Mutating a helical minibinder against an archaeal OB domain

The target, an OB domain-containing protein from a Thermoplasmatota archaeon: MSRVKELYQLVSDIYSEDEFEETLEEKRDEFDGYFDDEALAHIIVAEEGRNEEAIDDIKDVEVGEECTVEGEIIDLGTLRTFENEDGEGKVRNVRIDDGTGTIKVVFWNEETEMVKEEFELGTKIRVINGYVQDKGYGKQLTTGRGGEIEVMEEDRRKKD

The starting binder, a 76-residue minibinder: PSEEDEEEERMLERILRILKEIKRVLIEIAEILRRMIESSEEEDEELEREYKIVKYMAVFVRISIRKVRKKLRELQ

In silico complex, binder last:
């Protein structure tokens, strides 16, 4: 199986084969041959957060980069509200641990509903294409620049 | 460990240091480009393309770093 076909399998639940090929063609044209098809396939898979080779260690992420990290929630912050020119805003933080380090993940406004509805201590999440910033309180991740959050598959250890 | 393994380890450690520096430079370039895009009144498709290229280069540098670290752990 070609490397491109192997990479496609990682996103085959999102893309049909025709859609994946069309996306490859679009990126091929956009980047004027800077990247070959295997590289473009890696990029597509990484953009969907499915490229295991592109998952970063938390200890190594740096301010100003976009990264994909995965970790277990070790702290759930409280929901906070604030007032701005556009009305009421909401923010809630969690902290994740991937075994190499920990990092705060910041949820804004409607994003805070995911924390309420889907997260508890020990929940494993993947922060896909998160942006790393430091606003004076240490490194933190946000999704406000096109990132996403995925809740990872549940543990099946409920039965004895 | 063999002398060949010790030499390979030293070479991989040097490669790792270089890759980390390349990553830092790419992050700095990406931040400069991002600020230029944000300060522009109009969309600049060429500038946005350059930003994406730099971000993708950083992705591949991170992949390389992970591979080198894996190889180092096998030697150590």
């Amino acid at each position: 199986m070609s490397r491109v076909k192997e990479l496609y399998q990682l996103v085959s639940d999102i893309y049909s084969e025709d859609e994946f090929e069309e996306t490859l063609e679009e990126k091929r044209d956009e980047f004027d041959g800077y990247f070959d098809d295997e590289a473009l396939a890696h990029i597509i898979v990484a953009e969907e957060g499915r490229n295991e080779e592109a998952i970063d260690d938390i200890k190594d992420v740096e301010v100003g980069e976009e990264c994909t990290v995965e970790g277990e929630i070790i702290d759930l912050g409280t929901l906070r509200t604030f007032e701005n020119e556009d009305g009421e805003g909401k923010v809630r933080n969690v902290r994740i641990d991937d075994g190499t380090g920990t990092i705060k993940v910041v949820f804004w406004n409607e994003e805070t509903e995911m924390v309420k509805e889907e997260f508890e201590l020990g929940t494993k999440i993947r922060v896909i294409n998160g942006y790393v910033q430091d606003k004076g309180y240490g490194k933190q991740l946000t999704t406000g620049r096109g990132g996403e959050i995925e809740v990872m598959e549940e543990d099946r250890r409920k039965k004895d | 460990p063999s002398e060949e393994d010790e030499e390979e380890e030293r070479m991989l450690e040097r490669i790792l240091r270089i890759l980390k520096e390349i990553k830092r430079v790419l992050i700095e370039i990406a931040e400069i480009l991002r600020r230029m895009i944000e300060s522009s009144e109009e969309e600049d498709e060429e500038l946005e393309r350059e930003y994406k290229i730099v971000k993708y280069m950083a992705v591949f540098v991170r992949i390389s770093i992970r591979k080198v670290r894996k190889k180092l752990r096998e030697l150590q």

The site has an aromatic and aliphatic patch, formed by target F31, Y34, F35, A39 and I43, and an acidic stretch running from target E53 to E66. The binder's second helix lays I53, Y56 and F60 against the patch and reaches the acidic stretch with R62, R66 and R69. Its first helix adds K23 and I27. All structures here, and all verdicts on binding, come from computation rather than measurement. The starting binder serves as the current lead until a mutant outperforms it.

Mutant 1. Were the binder to take on I27L and Y56R, the predicted result would be a loss of binding. In the current lead, I27 rests against target E62 and E65, while Y56 lies on target F31, F35 and I43 and hydrogen-bonds to E47. The mutant cannot be placed reliably, so its contacts are unknown. Arginine may suit the patch poorly, but either mutation could be responsible.

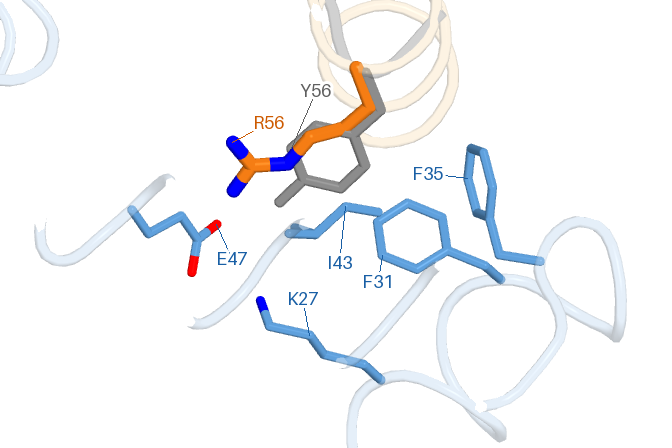
Y56R, laid onto the earlier pose near target F31, F35, I43 and E47, with the old side chain gray, the new one orange and target residues blue. Dashes in these pictures mark polar contacts in a single prediction; the description keeps to bonds found in a majority of the models.

Mutant 2. The pair A30L and I53K is likely an improvement. Binder position 30 makes no lasting target contact with either residue. Lysine at 53 touches target F31, Y34 and F35 as isoleucine does, presumably through its hydrocarbon stem. Elsewhere, binder R24 gains a salt bridge to target E62, and binder M57 meets target Y34. The mutated positions' own contacts do not explain the gain. This mutant becomes the current lead.

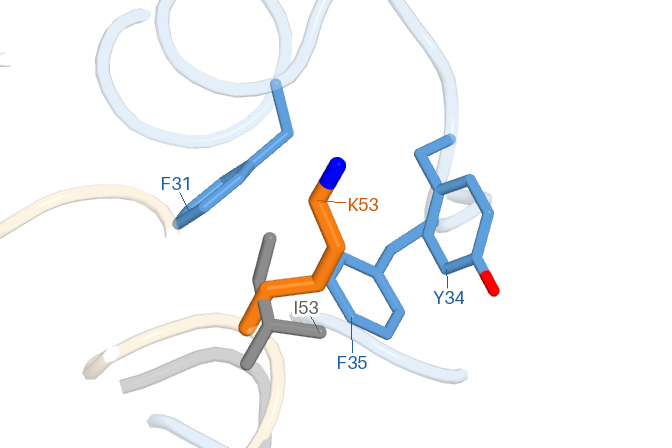
I53K beside target F31, Y34 and F35.

Mutant 3. Together, K53I and Y56D push predicted binding downward. The restored isoleucine touches only target F31, losing Y34 and F35. Aspartate at 56 stays against target F31 and I43 and forms a salt bridge with K27, but it gives up F35 and sits near the like charges of E30 and E47. Reduced coverage of the patch may contribute to the decline. The pair is dropped.

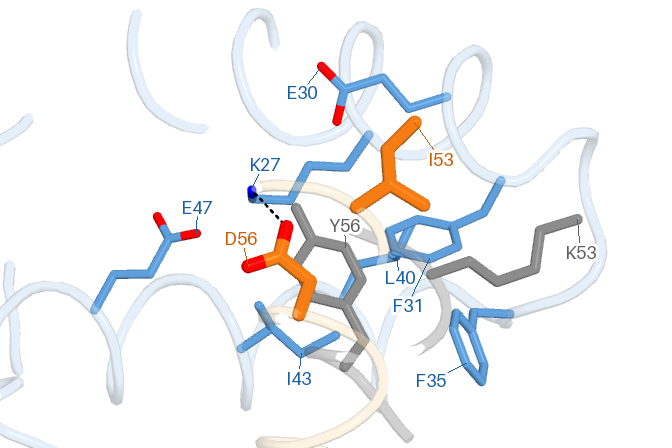
Y56D and K53I among target K27, E30, F31, F35, I43 and E47.

Mutant 4. The computed effect of K52A and R69M on binding is strongly detrimental. Binder K52 normally pairs with target E30 and leans on F31, while binder R69 pairs with target D57 and D60. No trustworthy pose emerges for the mutant. Each mutation removes a positive charge facing an acidic surface, a plausible cause that cannot be pinned on either alone. The current lead stands.

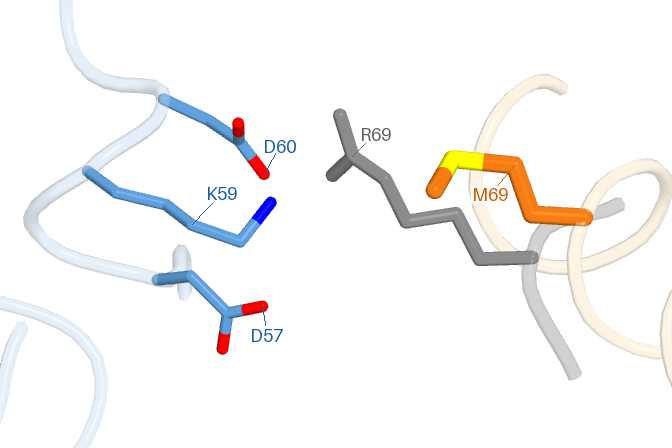
R69M near target D57, K59 and D60.

Mutant 5. Upon R49N and R69M, the complex is predicted to form far less readily, and again its geometry is uncertain. Binder R49 lies against target F31 in the current lead, a contact the shorter asparagine may be unable to make. R69M is common to this mutant and the last, which casts suspicion on the lost charge at 69 without isolating it. Neither mutation is kept.

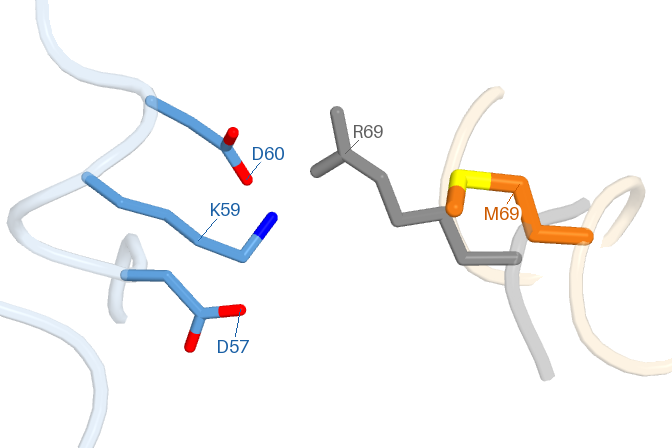
R69M with target D57, K59 and D60.

Mutant 6. Were the binder to take on K70R, the expected result would be essentially no change in binding. The lysine has no steady partner, whereas the arginine forms a salt bridge with target E53. Binder R34 also engages target Y131, but binder R66 loses its hydrogen bond to the backbone of target I55. An added salt bridge evidently need not bring a net gain, and K70 stays.

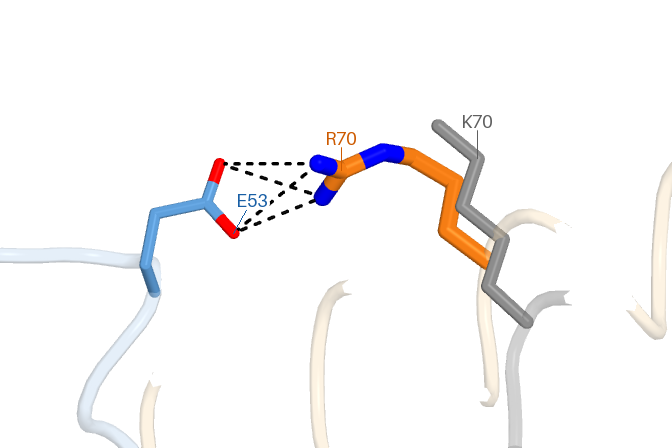
K70R beside target E53.

Mutant 7. The pair K52R and K53M is likely a wash. Arginine at 52 keeps the salt bridge to target E30 but leaves F31. Methionine at 53 retains target F31 and F35 but leaves Y34. These positions appear to accept other long side chains, even with somewhat thinner contact. The current lead is unchanged.

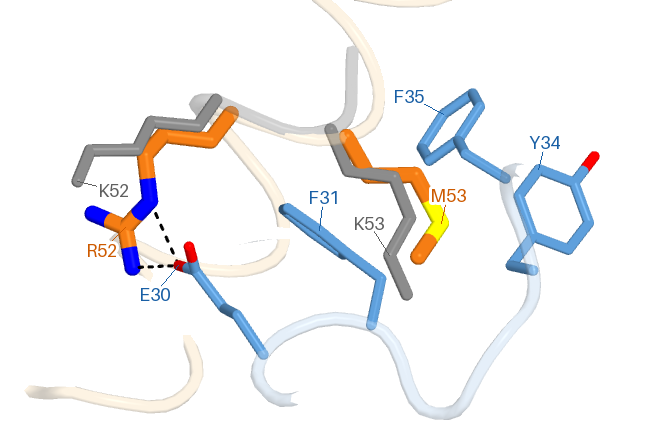
K53M and K52R beside target E30, F31, Y34 and F35.

Mutant 8. On its own, M57E pushes predicted binding upward. Methionine merely rests against target Y34, whereas glutamate hydrogen-bonds to it. A tyrosine offers a hydroxyl as well as a ring, and a carboxylate is a good acceptor for that hydroxyl, which probably accounts for the gain. With no second mutation involved, the credit belongs to this position. E57 enters the current lead.

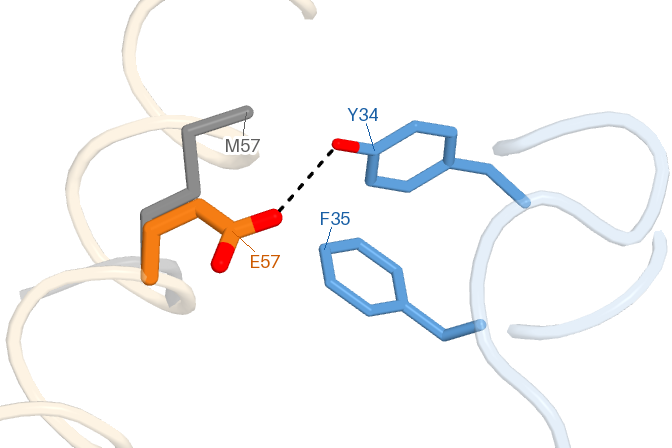
M57E beside target Y34 and F35.

Mutant 9. The computed effect of R62P and R69H on binding is severely detrimental. In the current lead, R62 forms salt bridges with target D56 and E65 and hydrogen-bonds to the backbone of E66, while R69 pairs with target D57 and D60. The mutant has no dependable pose. Proline removes a charge and tends to disrupt a helix, and histidine is mostly neutral, so both are plausible culprits. Both are discarded.

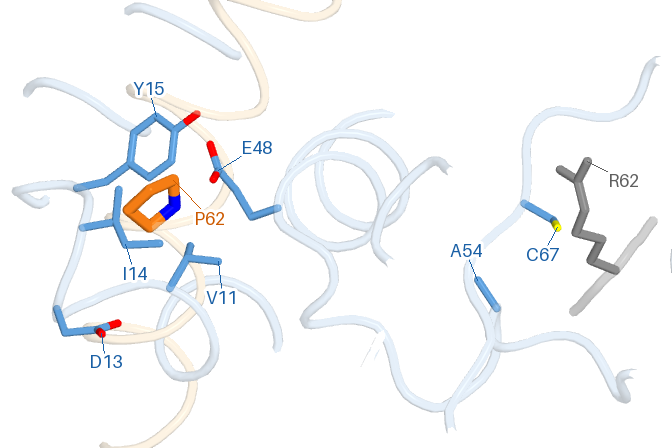
R62P, laid onto the earlier pose, with target residues including Y15, E48, A54 and C67.

Mutant 10. Upon V59S and K67S, the complex is predicted to form less readily. The binder shifts on the target. Position 59 trades nonpolar contact with target I43 for a hydrogen bond to N51, and position 67 moves from the fringe of target E53 to F35. Binder K20 and K23 lose their hold on target D60. The small polar side chains may fail to keep the helix seated, and the pair is dropped.

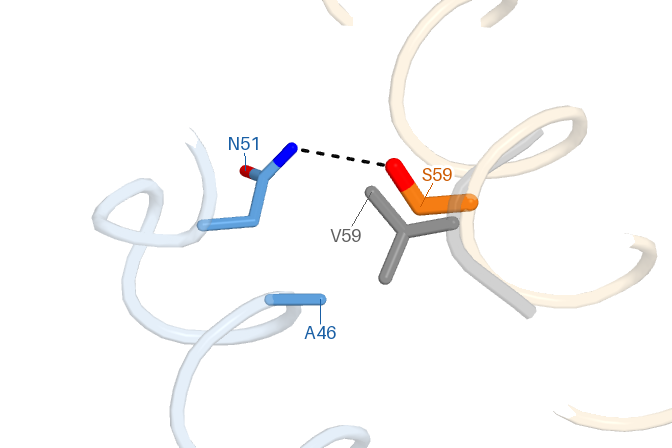
V59S near target A46 and N51, with the old binder laid onto the new pose.

Mutant 11. Were the binder to take on V59L and K67R, the predicted result would be an improvement in binding. Leucine keeps valine's contact with target I43 and extends to A46. Arginine turns a glancing contact with target E53 into a salt bridge, despite the nearby positive charge of target R3. Binder Y56 also gains a hydrogen bond to target E47. Fuller packing and better charge pairing may both help, and the two mutations join the current lead.

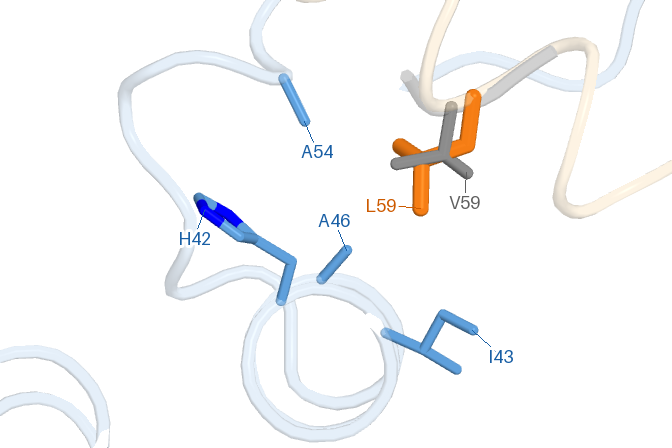
V59L among target H42, I43, A46 and A54.

Mutant 12. The pair F60V and R66Y is likely a wash. Binder F60 touches target F35, A39, H42 and I43, while valine holds none of them steadily. Tyrosine at 66 stays against target E53 but lacks arginine's hydrogen bond to the I55 backbone. Binder K53 and K55 gain contacts with target F35 and E66, respectively, yet the contacts do not readily explain why losing the ring costs so little. The pair is not adopted.

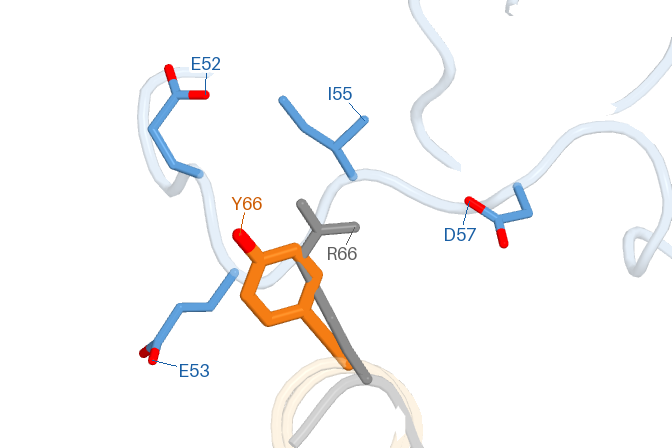
R66Y near target E52, E53, I55 and D57.

Mutant 13. Together, Y56D and R66N push predicted binding neither up nor down to any real degree. Aspartate again loses target F35, pairs with K27 and sits close to the like charge of E47. Asparagine hydrogen-bonds to target D56 and to the backbone of E53 and I55. Its gains may offset a cost at 56, or aspartate may simply be tolerated here. The current lead stands.

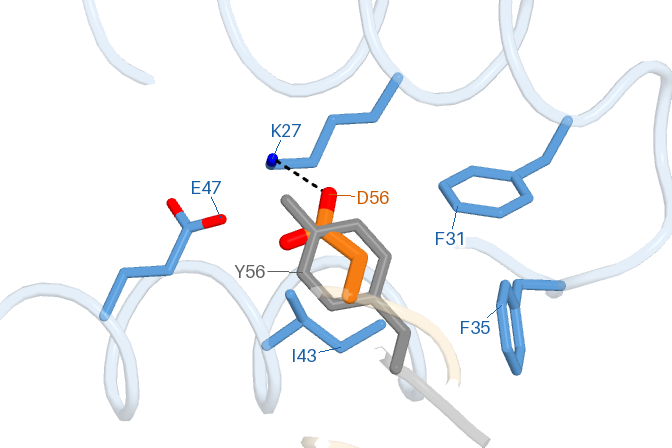
Y56D among target K27, F31, F35, I43 and E47.

Mutant 14. The computed effect of E48D and R49K on binding is about neutral. Binder E48 only grazes target R145, and aspartate has no steady partner. Lysine at 49 stays against target F31 and exchanges a hydrogen bond to the E30 backbone for a salt bridge to D32. This looks like an even trade, and neither mutation is retained.

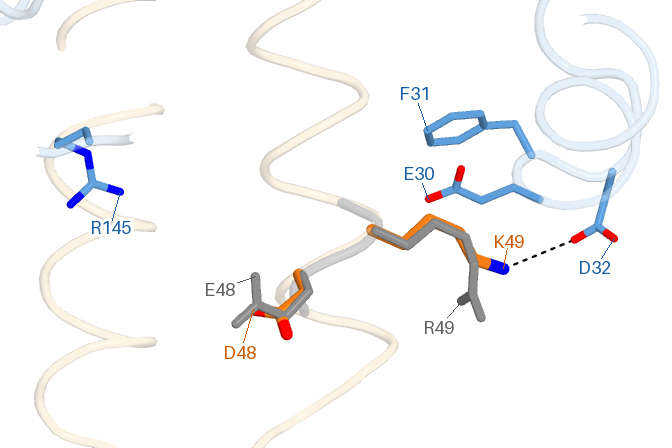
R49K and E48D with target E30, F31, D32 and R145.

Mutant 15. Upon E31M and R49K, the complex is predicted to form about as readily. Methionine touches target G64 just as glutamate does. This time lysine at 49 keeps the bond to the target E30 backbone while also contacting F31 and D32. Either basic residue appears to serve at 49, and the current lead is unchanged.

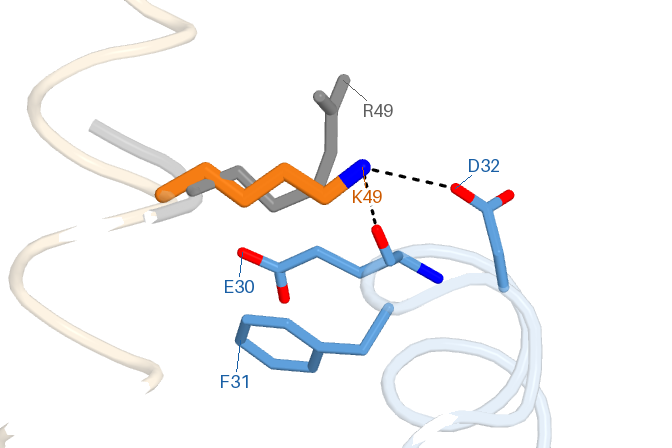
R49K beside target E30, F31 and D32.

Mutant 16. Were the binder to take on R66N and R69K, the expected result would be an improvement in binding. Asparagine keeps arginine's hydrogen bond to the target I55 backbone and adds one to the E53 backbone. Lysine at 69 pairs with target D57 as well as D60, and avoids the arginine's close approach to target K59. Both changes seem to fit this loop better, though their shares cannot be separated. This mutant becomes the current lead.

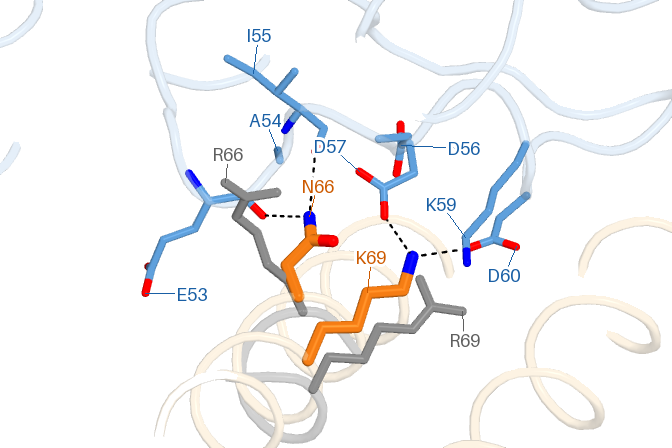
R66N and R69K along target E53, I55, D57, K59 and D60.

Mutant 17. The pair K53I and E57D is likely a wash. Isoleucine covers target F31, Y34 and F35 as lysine does, and aspartate preserves both the hydrogen bond and the packing with target Y34. This suggests that position 53 mainly supplies hydrocarbon surface and that either acid can serve at 57. Neither mutation is kept.

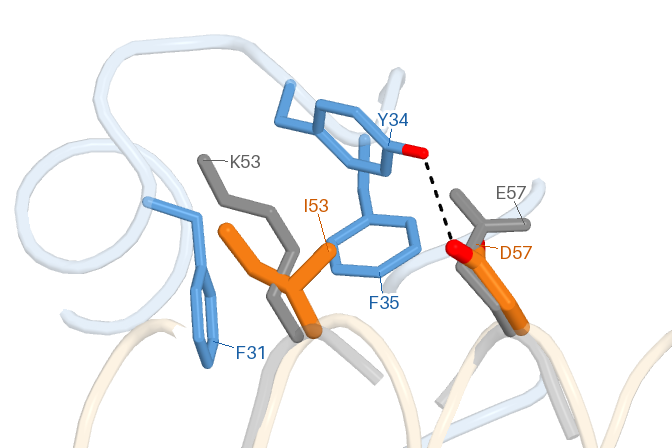
K53I and E57D beside target F31, Y34 and F35.

The best design overall is mutant 16, which carries A30L, I53K, M57E, V59L, R66N, K67R and R69K. Its predicted binding is far better than that of the starting binder, and its interface is modelled with confidence.

The final sequence: PSEEDEEEERMLERILRILKEIKRVLIEILEILRRMIESSEEEDEELEREYKKVKYEALFVRISINRVKKKLRELQ

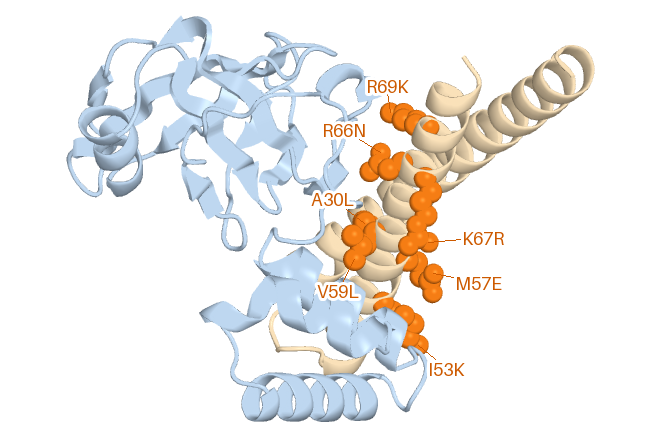
The final complex, with the target pale blue, the binder pale orange and side chains that differ from the start as orange spheres.

On the target's nonpolar patch, the predictions favor broad coverage from the binder's second helix. Binder position 53 offers a hydrocarbon stem to target F31, Y34 and F35, and lysine, isoleucine or methionine can serve. Binder Y56 spans target F31, F35 and I43 and reaches E47, while binder L59 meets target I43 and A46. Binder F60 also covers the patch, although replacements at 56 and 60 each prove tolerable in one pairing. The best-isolated gain is an acid at binder position 57 that hydrogen-bonds to target Y34.

Along the acidic surface, the predictions favor basic binder residues: lysine or arginine at 52 for target E30, arginine at 62 for target D56, arginine at 67 for target E53, and lysine at 69 for target D57 and D60. Binder K20, K23 and R24 add salt bridges from the first helix, and asparagine at binder position 66 suits the backbone of target E53 and I55.

The changes to avoid, each seen only alongside another mutation, are proline at binder position 62, serines at 59 and 67, and above all loss of the positive charge at 69, which accompanies every large drop in predicted binding.